Researcher: A histidine on a strand stands out in this site, which is otherwise built from helices and loops. It belongs to our target, a Fru family PTS system IIA component from Calditrichota, and the binder is a nanobody.

Target sequence: MQLTDLLTEKHILIPLKCKTRDECIKELIGAIEKEGLIADPAKAFEAILEREKLMTTGVGNGIAIPHCKHSSCPNFAVAMGVHPEGVDFDSIDKKKVHLVFLLVGPENNPSLHIKLLSRISRLMSNEELREQLMECSSPEEAHELLKEEESYYFELE

Starting nanobody: QVQLVESGGGLVQPGGSLRLSCAASGSINDDYVVGWYRQAPGEQRESVASMIGGRFLDYADSVKGRFTISRDNAKNTVALQMNSLKPEDTAVYYCHALDLRGRRSTDYWGQGTQVTVSS

This is the structural model for those sequences.
Amino acid sequence: MQLTDLLTEKHILIPLKCKTRDECIKELIGAIEKEGLIADPAKAFEAILEREKLMTTGVGNGIAIPHCKHSSCPNFAVAMGVHPEGVDFDSIDKKKVHLVFLLVGPENNPSLHIKLLSRISRLMSNEELREQLMECSSPEEAHELLKEEESYYFELE
Amino acid sequence: QVQLVESGGGLVQPGGSLRLSCAASGSINDDYVVGWYRQAPGEQRESVASMIGGRFLDYADSVKGRFTISRDNAKNTVALQMNSLKPEDTAVYYCHALDLRGRRSTDYWGQGTQVTVSS
Repeated sequence: MQLTDLLTEKHILIPLKCKTRDECIKELIGAIEKEGLIADPAKAFEAILEREKLMTTGVGNGIAIPHCKHSSCPNFAVAMGVHPEGVDFDSIDKKKVHLVFLLVGPENNPSLHIKLLSRISRLMSNEELREQLMECSSPEEAHELLKEEESYYFELE
Repeated sequence: QVQLVESGGGLVQPGGSLRLSCAASGSINDDYVVGWYRQAPGEQRESVASMIGGRFLDYADSVKGRFTISRDNAKNTVALQMNSLKPEDTAVYYCHALDLRGRRSTDYWGQGTQVTVSS
């Protein structure tokens, strides 16, 4: 399976409307929750915030990857959003975040969890792809860009 | 080709500290996932800590706040600082690197170093 099999058009928000880090995480959880993929959204939110407080997932280049492993997330789910103005994630490079990914999943498959985080990081290392995503006008356009770029990579499982 | 060699394991009392080090024979850069796994007798190998792209850190819940993964690019090494050790941390610890540069991933594993937490 591929990241873009989980990160569907319904899980892509353009634009993100949040004004703070915590609001962005809630907005992305909401997209996944609408699809019935999270058993307990409040517990998922708490788990993600607890992880974020230990060390920012604002990894530079305008990217953040809030995530958790929790029993309330029995299956892997991925969402993302584009924030044209940028949001403060206390990023390691001290810059605002414009592309936010959310990853949730079960505690019993840490290998796939790491592989999904790694795929997101690898795709986002491509500056041209980041610029193209910032210019997308629809979730469908963003999904096609990500799917085309991911087609050059091995399947995660 | 990358070869990984762990060091720093040993016997330590509960509440003690150890620092594991993993030396790589090939250049490990930001295109690798580097990390530590552990395996106790009769159990499956489990992820302990990972550093993705040189920036993104992921820890097992059982070690959060006690263990710290770090990287020294000048020495081409990956370290695991282990504080407040508990008997349940007893395991063989393996250094791991995952090469993400191609259309196929490649896993590299060290031979392992024993950590024993016992009074």

Numbering runs sequentially along each chain, with no antibody scheme. What evidence do we have?

Modeller: The structures and the binding changes are all computed from predicted interfaces, and none is measured. Each mutant is compared with the incumbent, the best design so far.

Researcher: Take D58S, Y59N and R101Y. In CDR2, D58 hydrogen-bonds to that histidine, H67, and forms a salt bridge with target K69, which Y59 grazes. In CDR3, R101 brushes target R122. Do these mutations disrupt association?

Modeller: Yes, predicted association is disrupted, and no reliable pose emerges. Losing the D58 carboxylate is a plausible cause, though it isn't tested alone.

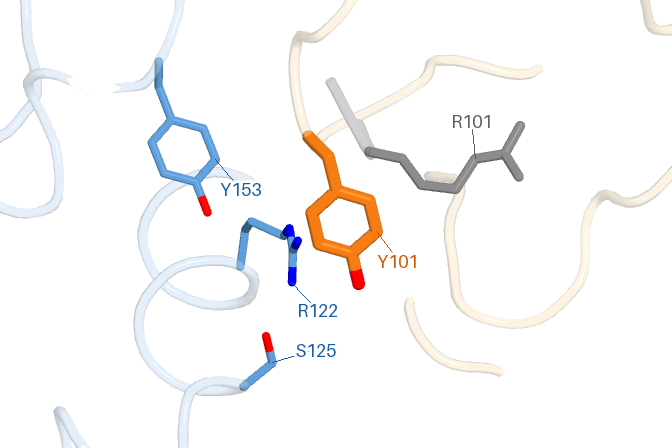
R101Y near target R122, S125 and Y153, with the mutant laid onto the earlier pose; close-ups show old side chains in gray, new ones in orange and target residues in blue. Only one of the repeated predictions is pictured each time, with dashes for its possible hydrogen bonds; the description keeps to bonds found in a majority of the models.

Researcher: Now I52G, R55K and L100R. In CDR2, I52 rests on target L117 and S118, while R55 lies against target V59 and I92 and hydrogen-bonds to the V59 backbone. CDR3's L100 meets target S118. Which way does binding move?

Modeller: Downward, in the prediction, with the pose uncertain. Glycine removes a packing side chain, and R100 may bring positive charge near target R122. Either could contribute.

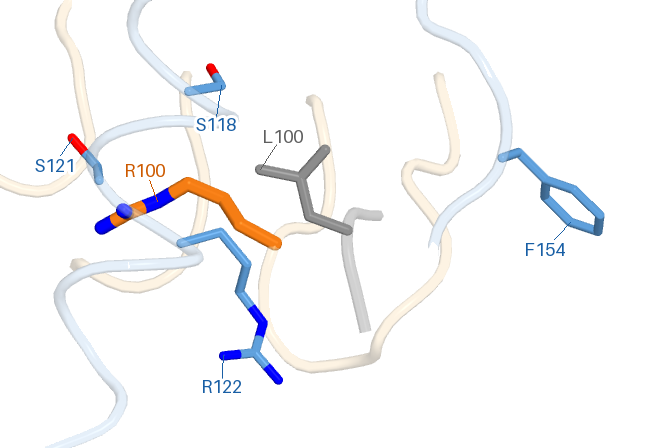
L100R with target S118, S121, R122 and F154.

Researcher: CDR2's F56 sits against target T57, V59, H67 and L117. Does F56P strengthen binding?

Modeller: No, predicted binding weakens, and the nanobody has no dependable placement. In this background, the aromatic ring may help seat the loop.

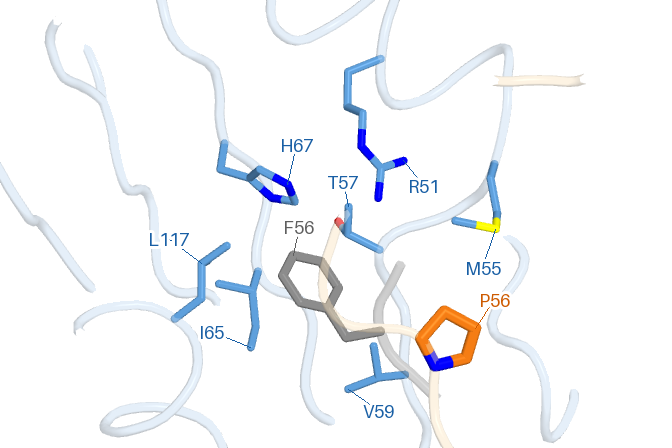
F56P with target R51, M55, T57, V59, I65, H67 and L117.

Researcher: CDR3's G102 only skims target Y153. If I drop G102L from the panel, do I miss a better binder?

Modeller: No, it is predicted to bind about the same. The leucine finds no lasting contact, so its extra bulk apparently goes unused. The starting design remains the incumbent.

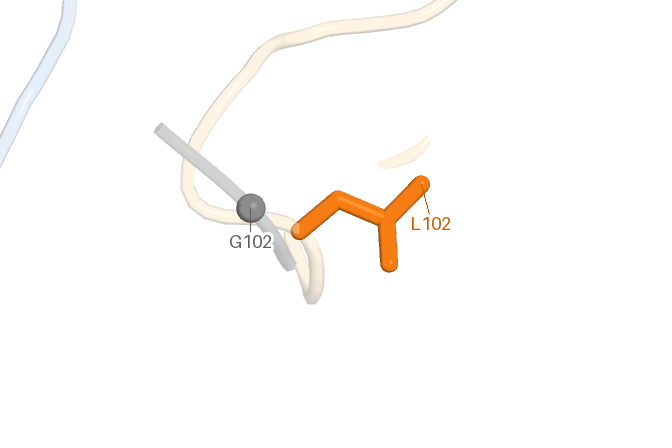
G102L, with no target residue close enough to draw.

Researcher: Pair F56P with S105G. F56 has the same partners as before, and CDR3's S105 leans on target F154. Does the pair disrupt association?

Modeller: Yes, modelled association suffers, and the pose is unresolved. Adding S105G does not rescue the proline here.

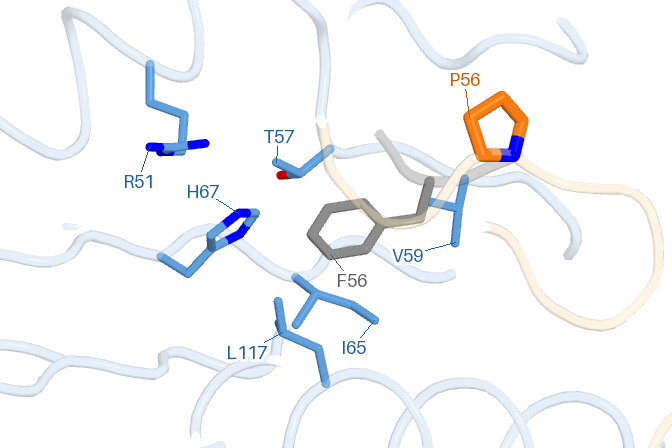
F56P with target R51, T57, V59, I65, H67 and L117.

Researcher: Consider R55I, F56H and R103S. R55 and F56 both touch target V59. CDR3's R103 lies on target Y152 and hydrogen-bonds to its backbone, and also pairs backbone to backbone with target F154. What is the direction of change?

Modeller: Predicted binding deteriorates, with no trustworthy pose. Neither replacement for arginine can reproduce its long reach as a hydrogen-bond donor, which may matter, but the three effects can't be separated.

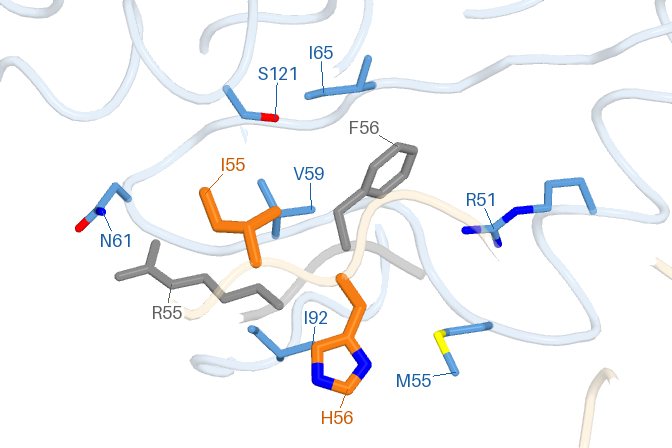
F56H and R55I with target R51, M55, V59, N61, I65, I92 and S121.

Researcher: Within CDR3, take L100Y, S105G and D107E. L100 touches target S118, S105 touches target F154, and D107 has no regular partner. Do they strengthen binding?

Modeller: Yes, predicted binding strengthens, and this mutant becomes the incumbent. Y100 packs against target S118, R119, R122 and F154. It hydrogen-bonds to the side chain and backbone of R119, while its own backbone bonds to R122. G105 just brushes F154, and E107 grazes target K115. A broad ring with a hydroxyl seems suited to this arginine-rich surface, although the credit belongs to the trio.

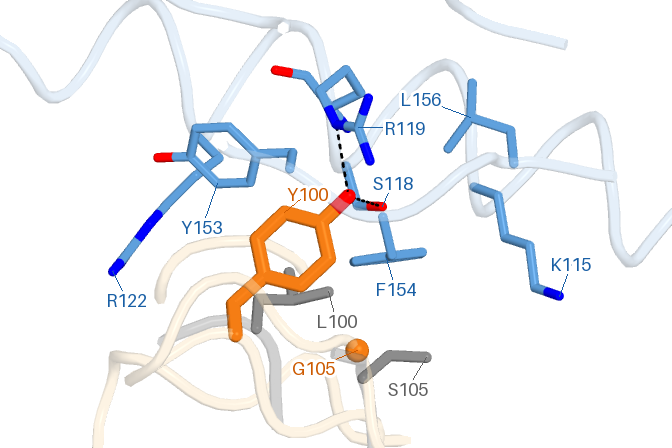
L100Y and S105G with target K115, S118, R119, R122, Y153, F154 and L156.

Researcher: Next is F56P with R104S. F56 now covers target T57, V59, I65, H67 and L117, and CDR3's R104 lightly touches target F154. Would skipping this pair mean missing a better binder?

Modeller: Yes, keep it. It is predicted to bind better and becomes the incumbent. P56 only grazes target M55, and S104 stays marginal at F154. However, binder L57 now packs against target L117 and S118, and D58 gains a salt bridge with target R51. I52 loses L117, and R103 loses its backbone pairing with F154. CDR2 seems to settle differently. Since F56P fares poorly in the starting background, its effect probably depends on R104S or the earlier CDR3 mutations.

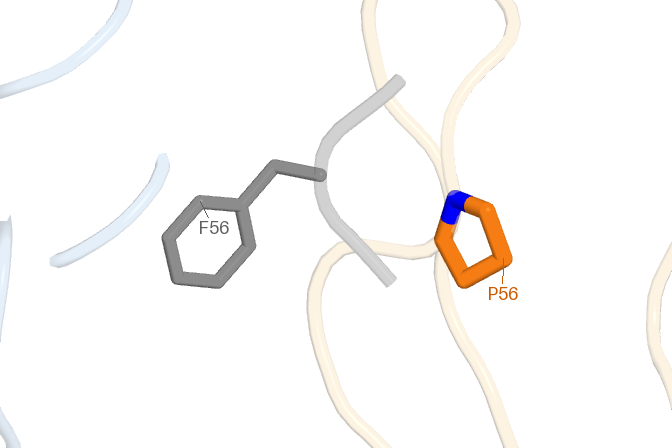
F56P, with the old binder laid onto the new pose and no target residue close enough to draw.

Researcher: What about D31E, P56Y and E107L? CDR1's D31 forms a salt bridge with target R122, E107 now forms one with target K115, and P56 skims target M55. Is association disrupted?

Modeller: Yes, severely in the prediction, leaving no credible pose. Leucine cannot keep the K115 bridge, glutamate may misplace the charge facing R122, and a ring at 56 may no longer suit the loop. Their shares are unknown.

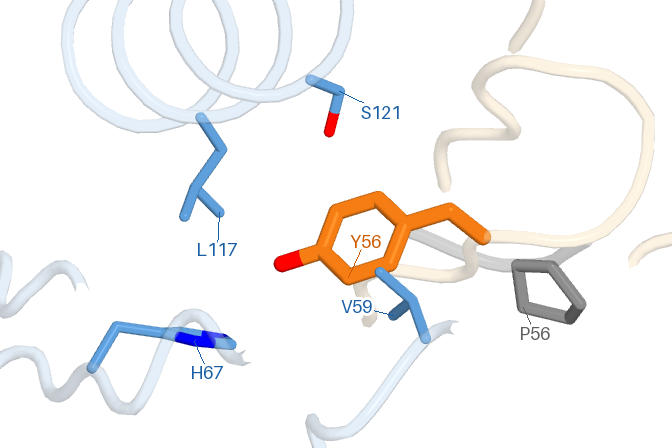
P56Y near target V59, H67, L117 and S121, with the mutant laid onto the earlier pose.

Researcher: Try D30Y, V33S and S50G. In CDR1, D30 has no steady partner and V33 grazes target S118. CDR2's S50 rests on target I114. Which direction does binding take?

Modeller: Modelled binding goes down. Y30 finds no partner, S33 hydrogen-bonds to S118, and G50 loses I114. Binder L57 also leaves target L117 and S118 for target T57 and R51. The new bond apparently fails to repay the lost packing.

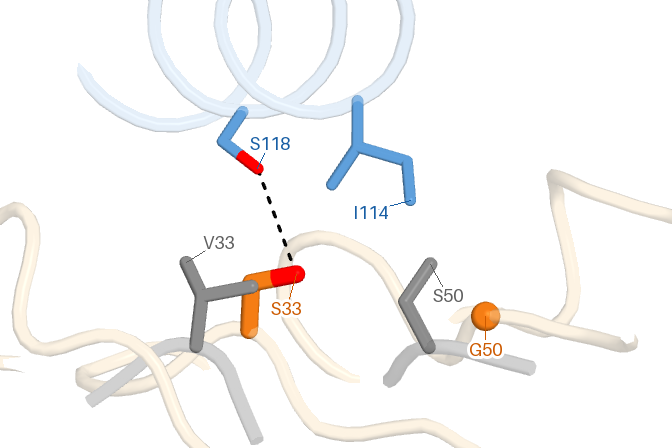
V33S and S50G with target I114 and S118.

Researcher: Then Y32R with Y100S. CDR1's Y32 makes no consistent contact. Y100 hydrogen-bonds to target S118 and R119 and packs against both, along with R122, Y153 and F154. Does the pair strengthen binding?

Modeller: No, predicted binding is far weaker. R32 has no partner either, and S100 keeps only glancing contacts, without the hydrogen bonds. Serine is probably too short to span this patch, though Y32R may also cost something.

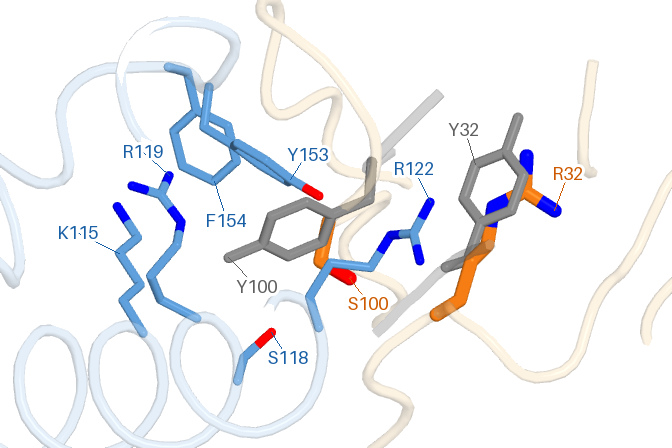
Y100S and Y32R with target K115, S118, R119, R122, Y153 and F154.

Researcher: CDR2's G53 has no stable contact with the target. Would leaving out G53F mean missing a better binder?

Modeller: Yes, it improves predicted binding and becomes the incumbent. F53 lies against target S121, R122 and S125. R55 regains its bond to the target's V59 backbone, while D58 loses its bridge to target K69. The ring probably covers unused helix surface, where small serines leave room beside the long arm of the arginine.

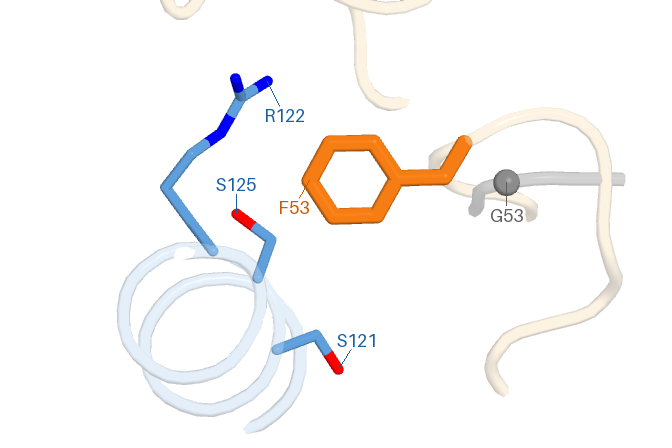
G53F with target S121, R122 and S125.

Researcher: CDR3's L98 packs against target F154. Does L98P disrupt association?

Modeller: Yes, predicted association falls sharply, and the pose shifts. P98 only brushes target I114 and S118. Despite new contacts elsewhere, S50, I52 and F53 lose target I114, S118 and R122, respectively. Proline removes leucine's hydrophobic reach and a backbone hydrogen-bond donor, so it may distort the base of CDR3.

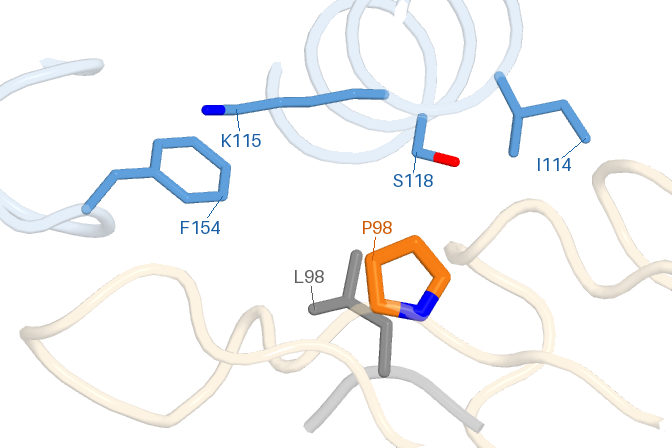
L98P with target I114, K115, S118 and F154.

Researcher: Now V33S alone, with V33 packed against target S118. Does binding go up or down?

Modeller: Far down, by the prediction. S33 again hydrogen-bonds to S118, but S50 loses target I114, I52 loses target S121, and F53 trades target S125 for S118. Valine's branched, nonpolar shape may support the neighbouring CDR2 packing. Both mutants containing S33 gain that hydrogen bond and still fare worse.

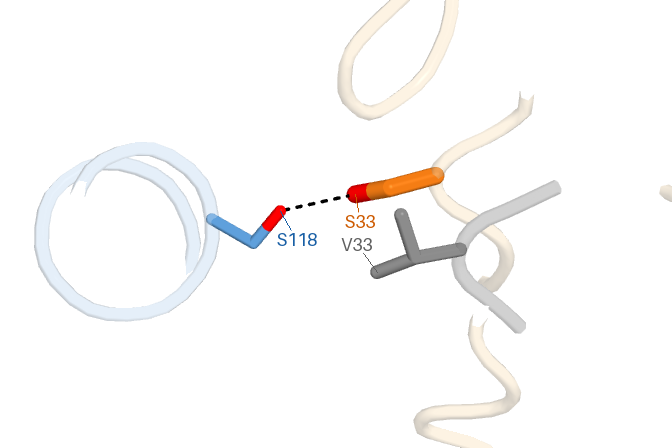
V33S with target S118.

Researcher: Take S50T, G102S and R103I. S50 meets target I114, G102 skims target F154, and R103 lies on target Y152 while hydrogen-bonding to the target's S151 backbone. Do these strengthen binding?

Modeller: No, predicted binding weakens greatly, and no convincing pose remains. Isoleucine cannot supply arginine's side-chain hydrogen bonds, and threonine might crowd I114. R103S also appears in a weaker mutant, but neither change at 103 is isolated.

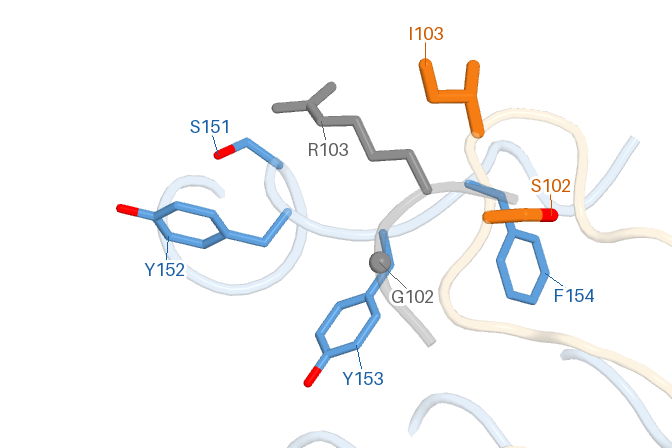
R103I and G102S near target S151, Y152, Y153 and F154, with the mutant laid onto the earlier pose.

Researcher: Consider D31E with G105Y. D31 bridges to target R122, and G105 lightly touches target F154. Would dropping this pair mean missing a better binder?

Modeller: No, drop it; predicted binding declines steeply. E31 loses the bridge. Y105 packs against target K115, S118 and L156 and hydrogen-bonds to the backbones of K115 and R119. But the pose shifts, pulling V33 and I52 off S118, and S50 off target I114. The large ring may win its contacts by displacing others, although D31E could share the blame.

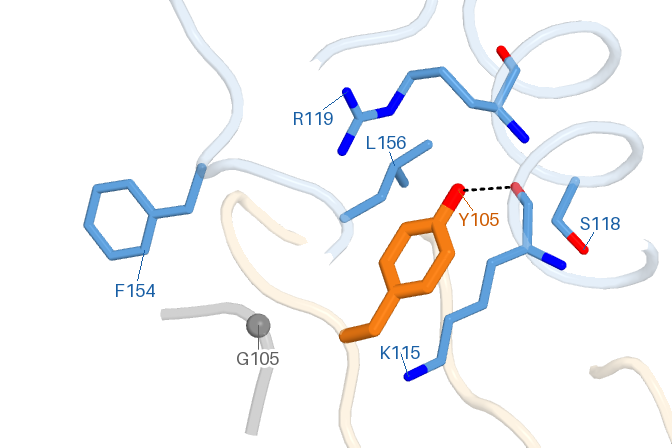
G105Y with target K115, S118, R119, F154 and L156.

Researcher: Which design comes out best overall?

Modeller: The incumbent carrying G53F, F56P, L100Y, R104S, S105G and D107E. It is predicted to bind far better than the start, with moderate confidence in its interface.

Final nanobody: QVQLVESGGGLVQPGGSLRLSCAASGSINDDYVVGWYRQAPGEQRESVASMIFGRPLDYADSVKGRFTISRDNAKNTVALQMNSLKPEDTAVYYCHALDYRGRSGTEYWGQGTQVTVSS

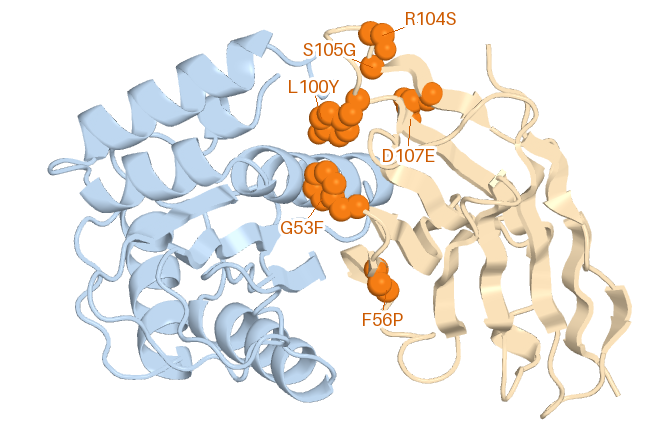
The final complex, with the target in pale blue, the binder in pale orange and side chains that differ from the start as orange spheres.

Researcher: So what does this target want from a binder?

Modeller: The predictions favor broad packing along the target helix from I114 to S125. That means aromatic rings at binder positions 53 and 100, with tyrosine at 100 adding hydrogen bonds, nonpolar V33, I52 and L57 around target S118, and a small S50 against I114. Binder L98 and Y100 cover target F154.

Around that core, the favored design pairs binder D31 with target R122, E107 with K115, and D58 with R51 and H67. Binder R55 and R103 reach target backbone at V59 and S151. The support for these polar residues is less direct, since they change only in combinations.

The predictions most clearly disfavor serine at 33 and proline at 98. They also caution against shrinking Y100, enlarging G105 or disturbing the salt bridges. Proline at 56 is favored only in the right background, and a new hydrogen bond is a poor trade when it comes at the cost of surrounding packing.